The target is the ESX secretion-associated protein EspG from Amycolatopsis, or possibly one domain of it: MWFASGETFFARRLAGMVAAATGRGLHVALAPEPVWLGENAKAKLARLAAADLDRYAGGEPEFREIAELLSNPAKARFGWRTDNRTGVRTGMLAAASWFGVAATATGDEIHVRTFRDRRLGDVLAEMLPAGIPKAAGNGVTALLSEINGDDGDDVLDLPISKEVRQIQRLAAQQTLAAAELHVGDDPRPLRVFDTESGRWAVRTKPYNDDEVITVTPAGIKEIGDLLEAR

The starting design was an 89-residue minibinder: MVEKIELEDEDDDYEIYIANFRRGDITYYLIFFIRKDIDEEIREELKEMVERIDPDNVKIDELREVSRFASKNGIYVYISFAYNEENSQ

In silico complex, binder last:
């Protein structure tokens, strides 16, 4: 049901009903892969979706409020995770007004549930698979320019630091899955990498004309805290 | 109950097909928008997939398979449902 376990929708049905209810498409994290359609087909779909909405909303009166959160929420944490072994991409949205909505999109289906009294960052982080442990090892910080190993810069007087070597070794590991997690319209996502050594979080911030990159072992709890710190 | 996949309505660029399938108290409606210039092999494979489904006892995994095949091949499928009761309630 809507309140505890949620409900799974075929993605294009949900997209149609949300468009009928709000005048807008699904949030970018949930939107299904586009299939080009002509204007006559779009108009027919809009009519079908409006009828679907009327039938559905008659039994689930809170659906229209949920649809607003699924389309253009005022407060949101969202992202995508790609499993590199399978190629499966999962969209994830935690959104709130006076109540919360948690949604995940995998394949052509979207699971939607509601929640109360939870931090959005914690809700989003919990959508990541629980079976990947926090990585062992130390967090490291380095400049982006040092990590990229500029073309002729290896011959400069500047030695490669231990921190840069650690990041380079981590980057050489096989990435099992990767996620990018966003806080509203903040342009700097939190990136999460699941590797054979565990789960890592990567953040960037400006520093002079360069960027500082921090790579940190992080489990679901730490990722939730990082999403809330912004 | 099985209904043929027939043109219900036709756009200049698209053919539209409807298939209905039951699962318990639920009737699923699959509405396909298929470009007229689609590869015939893809059209025939979709038809075969749909025809293999028991119209009175559809499985959710069968609907997922149809949706996945359609998306992979540029066919738009809208899947909806309604609850059945004694009188088509």
């Amino acid at each position: 049901m809507w309140f505890a376990s949620g409900e799974t929708f075929f993605a294009r049905r949900l997209a149609g009903m949300v468009a009928a209810a709000t005048g807008r498409g699904l949030h970018v994290a949930l939107a299904p892969e586009p299939v080009w359609l002509g204007e006559n087909a779009k108009a027919k779909l809009a009519r079908l979706a409006a009828a679907d909405l009327d039938r559905y909303a008659g039994g689930e009166p809170e659906f229209r409020e949920i649809a607003e959160l699924l389309s253009n929420p005022a407060k949101a944490r969202f992202g995508w995770r790609t499993d590199n072994r399978t190629g499966v991409r999962t969209g994830m949205l935690a959104a709130a007004s006076w109540f919360g909505v948690a949604a995940t999109a995998t394949g052509d289906e979207i699971h939607v549930r509601t929640f109360r009294d939870r931090r959005l960052g914690d809700v989003l982080a919990e959508m990541l698979p629980a079976g990947i442990p926090k990585a062992a090892g130390n967090g490291v910080t380095a400049l982006l320019s040092e990590i990229n190993g500029d073309d002729g810069d290896d011959v400069l007087d500047l030695p490669i630091s231990k921190e840069v070597r650690q990041i380079q070794r981590l980057a050489a590991q096989q990435t099992l899955a990767a996620a990018e997690l966003h806080v509203g319209d903040d342009p700097r996502p939190l990136r999460v990498f699941d590797t054979e050594s565990g789960r890592w979080a990567v953040r960037t911030k400006p520093y002079n004309d360069d960027e500082v990159i921090t790579v940190t072992p992080a489990g679901i709890k730490e990722i939730g805290d990082l999403l809330e710190a912004r | 109950m099985v209904e043929k996949i027939e043109l219900e309505d036709e756009d200049d660029d698209y053919e539209i097909y409807i298939a209905n399938f039951r699962r318990g108290d639920i009737t699923y409606y699959l509405i396909f928008f298929i470009r007229k210039d689609i590869d015939e092999e893809i059209r025939e494979e979709l038809k075969e997939m749909v025809e293999r489904i028991d119209p009175d006892n559809v499985k959710i995994d069968e609907l997922r398979e149809v949706s996945r095949f359609a998306s992979k091949n540029g066919i738009y499928v809208y899947i909806s449902f309604a609850y059945n009761e004694e009188n088509s309630q």

The site on EspG included a largely hydrophobic stretch formed by loop residues V35, W36 and L37 and helical residues A41, L45, L48 and A49. Around it lay F10, the basic R12, R13, K44 and R55, and the acidic D52, D108 and E109. The binder faced this surface with its strands, its second helix and a loop. All structures and changes in binding described here were computed, and none was measured. Each mutant was built on the current lead, initially the starting design, and compared with it.

The first mutant combined F33I and R64T. The binder's F33, on strand 3, lay against target A41 and L45, while R64 on helix 2 formed a salt bridge with target E109. Predicted binding was weaker. I33 kept those neighbours and added target L37, but T64 offered E109 only a hydrogen bond. The lost charge pair or the lost ring could have been responsible.

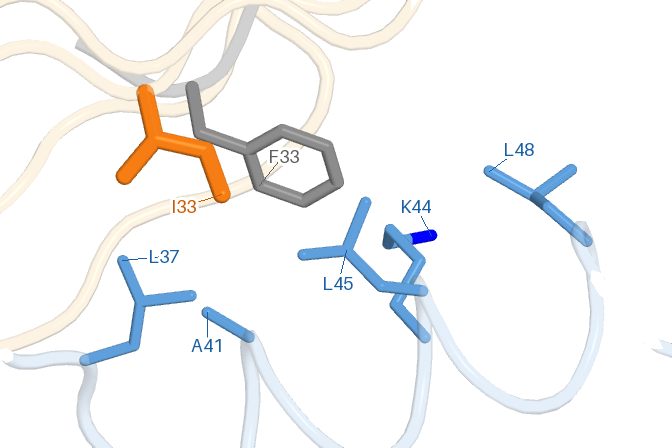
F33I near target L37, A41 and L45, with the old side chain in gray, the new one in orange and target residues in blue. Throughout, dashed lines are the polar contacts of just the one model drawn; the description keeps to bonds found in a majority of the models.

Next came D13G, at a loop position with no steady target contact, and F81L, where a strand 4 ring rested on target R13. Predicted binding improved, and this became the current lead. L81 still touched R13 and G13 made no lasting contact, so the contacts do not explain the gain.

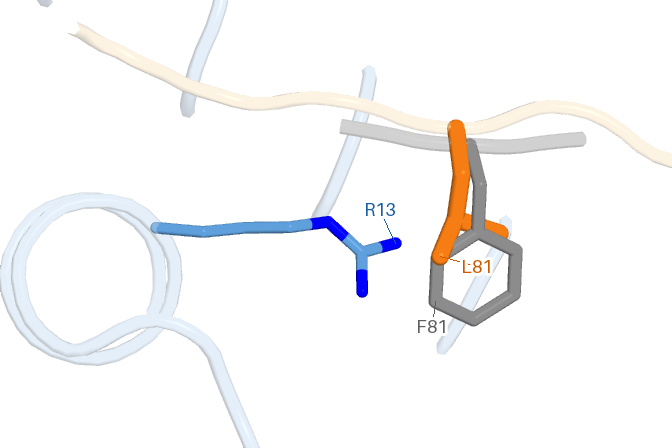
F81L beside target R13.

Y28K and S80K introduced two lysines. The binder's Y28 had leaned on target F10, and S80 had hydrogen-bonded to target D52 and R55. Predicted binding was much weaker. K28 left F10, and binder L81 lost target R13, although binder I60 now reached F10. K80 paired with D52 but also sat near the positive R55. Both that repulsion and the missing aromatic contact may have hurt.

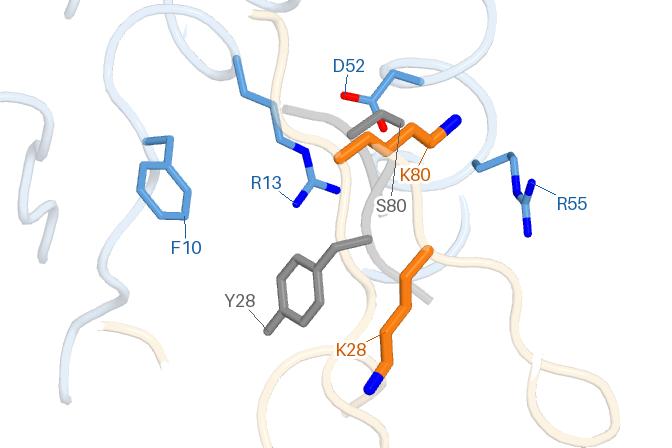
S80K and Y28K with target F10, R13, D52 and R55.

R68M changed a helix residue with a backbone hydrogen bond to target D108, and Y76R replaced a strand 4 tyrosine nestled among target R12, V35, L37 and L45. Predicted binding fell sharply, and the binder could not be placed reliably. An arginine seems poorly suited to a greasy patch beside another arginine, though R68M may have contributed.

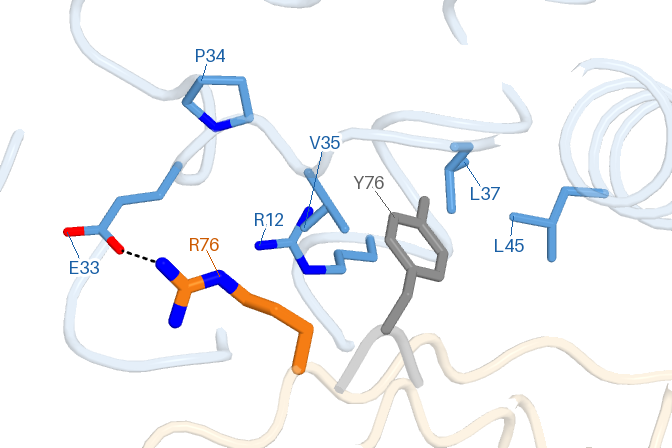
Y76R among target R12, V35, L37 and L45.

In another mutant, S67H replaced a helix serine hydrogen-bonded to target D108, and I79M altered a strand residue touching target F10. Predicted binding was greatly reduced. Both new side chains kept the same interactions, leaving no evident cause.

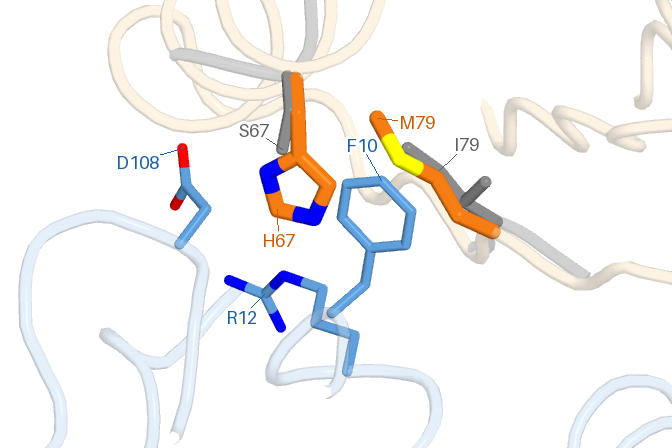
S67H and I79M with target F10, R12 and D108.

S67A and S71R changed two serines on helix 2, which hydrogen-bonded to target D108 and R12, respectively. This pair gave stronger predicted binding and was carried forward. A67 stayed against D108 without the hydrogen bond, while R71 lay along that aspartate and formed a salt bridge with it. The new charge pair was a plausible source of the gain.

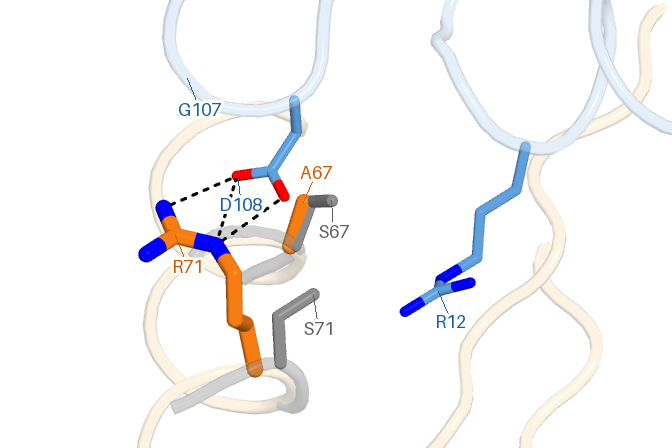
S71R and S67A near target R12, G107 and D108.

A67R was then paired with L81D, putting charges where the binder had touched target D108 and R13. Predicted binding was far weaker, with no trustworthy model of the complex. Each charge was opposite to that of its target neighbour, so complementarity on paper was not enough. Crowding or the cost of burying a charge may have interfered.

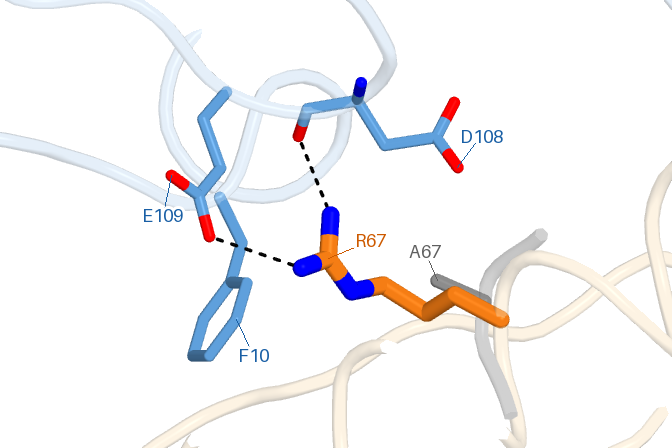
A67R near target F10, D108 and E109.

E15R altered a strand 2 position with no regular target contact, while R71S removed the arginine paired with target D108. Predicted binding was reduced. R15 found no partner, and S71 made only a hydrogen bond to D108, pointing to the lost salt bridge as the likely cost.

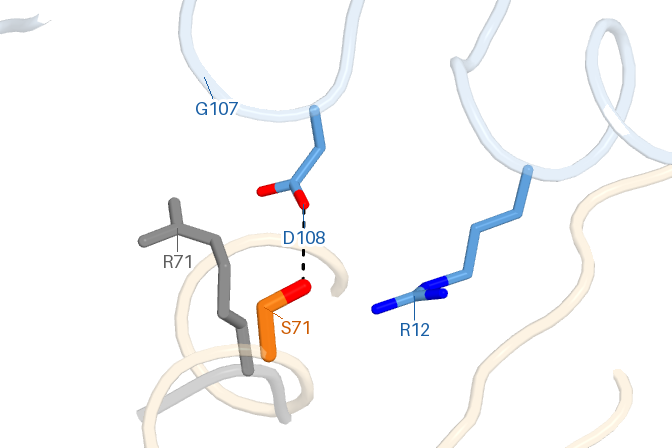
R71S with target R12, G107 and D108.

R71S was also combined with D9E, again replacing the partner of target D108 and this time changing a loop residue that grazed target K44. The mutant had weaker predicted binding. E9 made no steady contact, and S71 again hydrogen-bonded to D108. The same result with a different companion strengthened the case for the arginine.

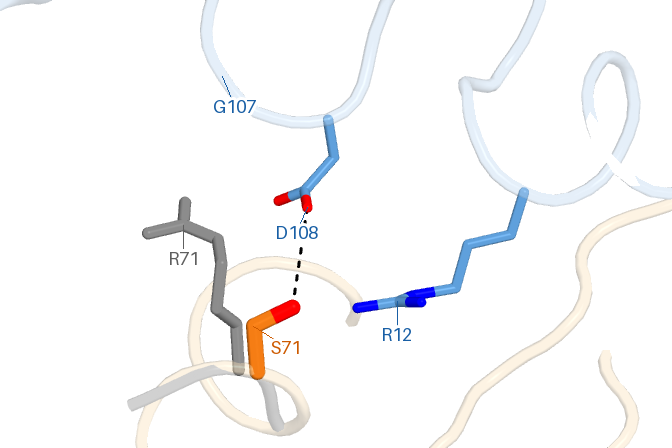
R71S beside target D108, with R12 and G107 nearby.

On strand 4, V77L enlarged a residue that only brushed target R12, and L81F restored the original ring at the position facing target R13. Predicted binding was essentially unchanged, as were the contacts. Position 81 appeared to accept either hydrophobic side chain, which cautions against crediting the earlier gain to leucine alone.

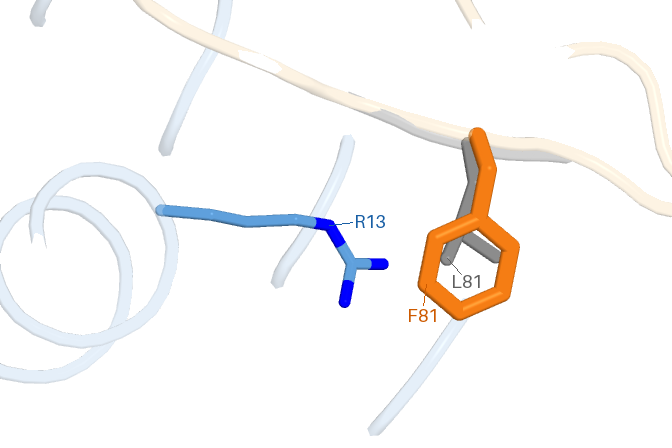
L81F against target R13.

A67L and S80Q lengthened the binder side chains that touched target D108 and hydrogen-bonded to target D52 and R55. Predicted binding stayed about level. L67 reached target F10 as well as D108, and binder L81 also met F10. Q80 hydrogen-bonded to D52 and the backbone of target L48, but no longer to R55. Position 67 evidently had room for a larger residue, yet the added contacts brought no net benefit.

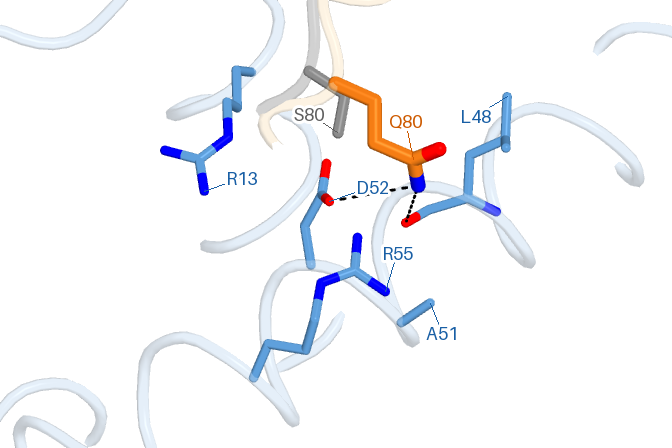
S80Q near target L48, D52 and R55.

Y14N replaced a strand 2 tyrosine that lay on target W36 and L37 and hydrogen-bonded to the W36 backbone. It came with I60M, at a helix position without a steady contact. Predicted binding was stronger, making this the current lead. N14 touched target W36 and A41 and hydrogen-bonded to the backbone of target G38, while M60 reached target F10. Binder F33 and R35 also gained contact with L37 and W36, respectively. A closer fit to the target loop, better cover for F10, or both could account for the gain.

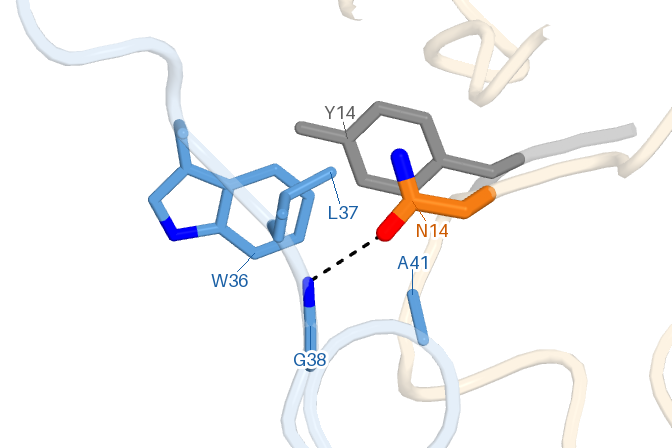
Y14N alongside target W36, L37, G38 and A41.

F33L and R71S together removed the ring lying across target L37, A41 and L45 and the salt bridge to target D108. Predicted binding weakened. L33 fell short of L45, and S71 kept just a hydrogen bond to D108. Binder N14 lost target G38 and A41, and binder D12 lost target N40, while binder D9 engaged N40 and K44. Since R71S had already accompanied losses, the leucine's share was unclear.

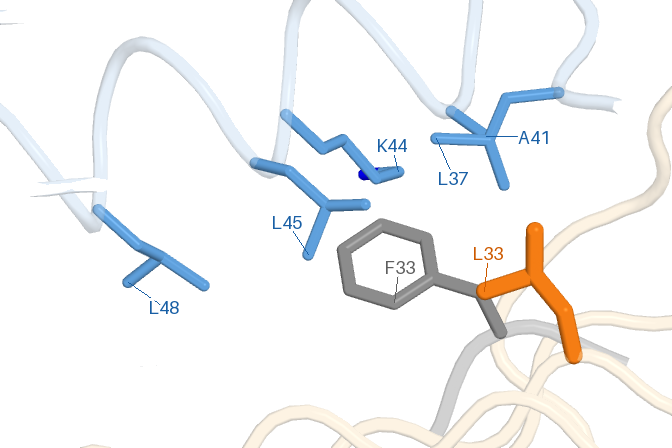
F33L with target L37, A41 and L45.

I16D changed a strand 2 residue resting on target K44, and R71H swapped out the arginine paired with target D108. There was little difference in predicted binding. D16 formed a salt bridge with K44, and H71 hydrogen-bonded to target R12 and D108 while touching V35. Binder Y78 gained target L48, but binder F33 lost target L45, and binder A67 and R68 lost D108. Gains and losses may have cancelled.

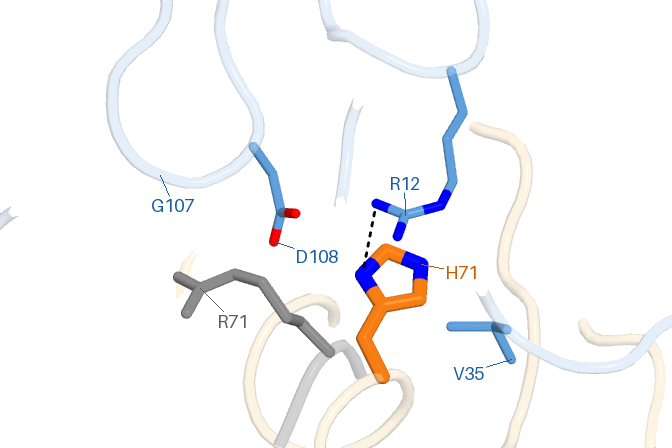
R71H among target R12, V35 and D108.

D9N neutralised a loop residue then without a steady partner, and S80D replaced the serine hydrogen-bonded to target D52. Predicted binding held roughly steady. N9 stayed unengaged, and binder N14 picked up target L37. D80 formed a salt bridge with target R55 but sat close to the negative D52, so attraction probably offset repulsion.

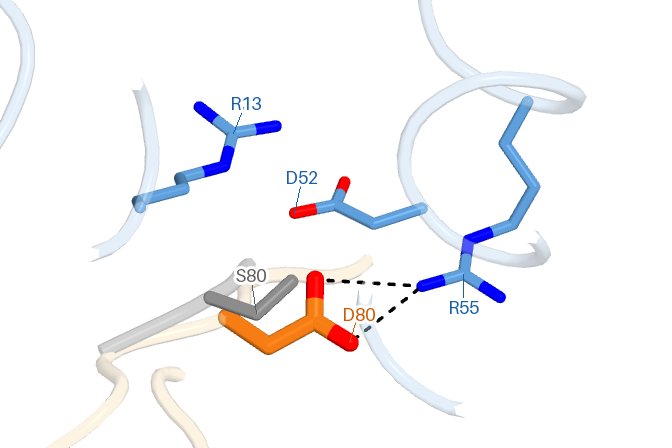
S80D near target D52 and R55.

F33L was paired with R64K, replacing the ring on target L37, A41 and L45 and the arginine bridging to target E109. The result was reduced predicted binding. K64 preserved the salt bridge, whereas L33 retained only A41. Binder D12 and N14 lost contacts around target G38, while binder E8 and D9 engaged target K44. Every mutant lacking F33 had fared worse, suggesting that the ring fitted this patch better, although it was never changed alone.

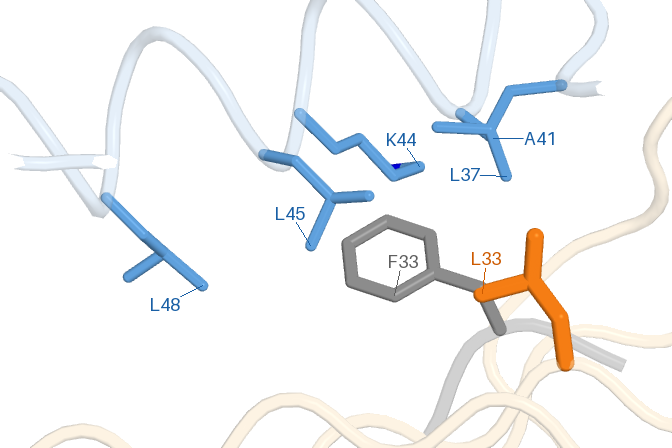
F33L near target L37, A41, L45 and L48.

D12P and A67V altered a loop aspartate that touched target G38 and hydrogen-bonded to the backbone of target N40, and the alanine against target D108. Predicted binding was much weaker, and no dependable binding arrangement emerged. Proline may have distorted the loop, or valine, which is branched close to the backbone, may have sat poorly in the helix.

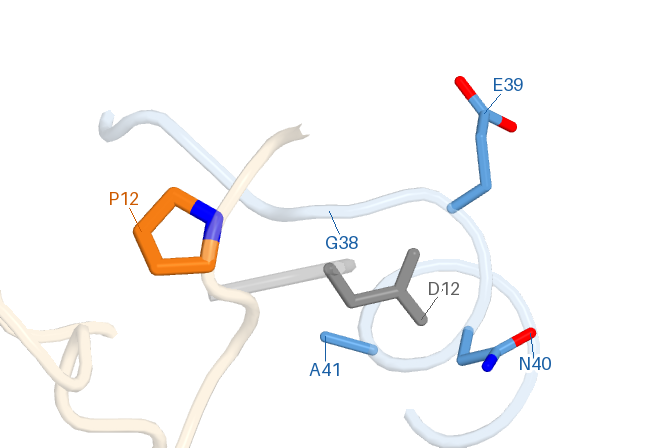
D12P, laid onto the earlier design's pose, near target G38, E39, N40 and A41.

The best design overall was the lead established by Y14N and I60M, which also carried D13G, F81L, S67A and S71R. Its modelled interface was confident, and its predicted binding was far stronger than that of the starting design.

Its sequence was: MVEKIELEDEDDGNEIYIANFRRGDITYYLIFFIRKDIDEEIREELKEMVERIDPDNVKMDELREVARFARKNGIYVYISLAYNEENSQ

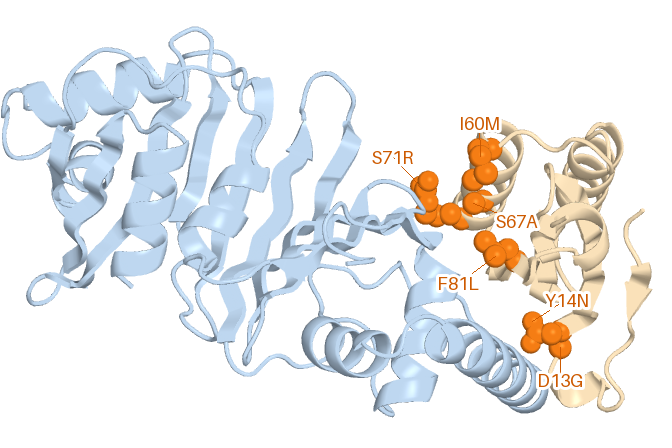
The final complex, with the target in pale blue, the binder in pale orange and side chains that differ from the start as orange spheres.

For this target, the predictions favored a hydrophobic, aromatic centre. Binder F33 and Y76 covered the patch around target L37 and L45, I31 met target L48, and Y78 extended from target R12 and R13 to a hydrogen bond with D52. Nonpolar residues at binder positions 60, 63 and 79 surrounded target F10, and leucine or phenylalanine at 81 suited target R13.

At the edges, they favored positive side chains at binder positions 64 and 71 to meet target E109 and D108, although histidine at 71 held level alongside I16D. Binder D12 and N14 supplied hydrogen bonds to the target backbone at N40 and G38. Alanine or leucine was accommodated at binder position 67, and serine sufficed at 80, where any charge faced both target D52 and R55.

The substitutions to treat warily, all seen only in pairs, were those that removed the binder's rings at 28, 33 or 76, returned 71 to serine, put lysine at 80, charged 67 and 81, or placed proline at 12. The pairing of S67H with I79M was also disfavored, despite keeping its contacts.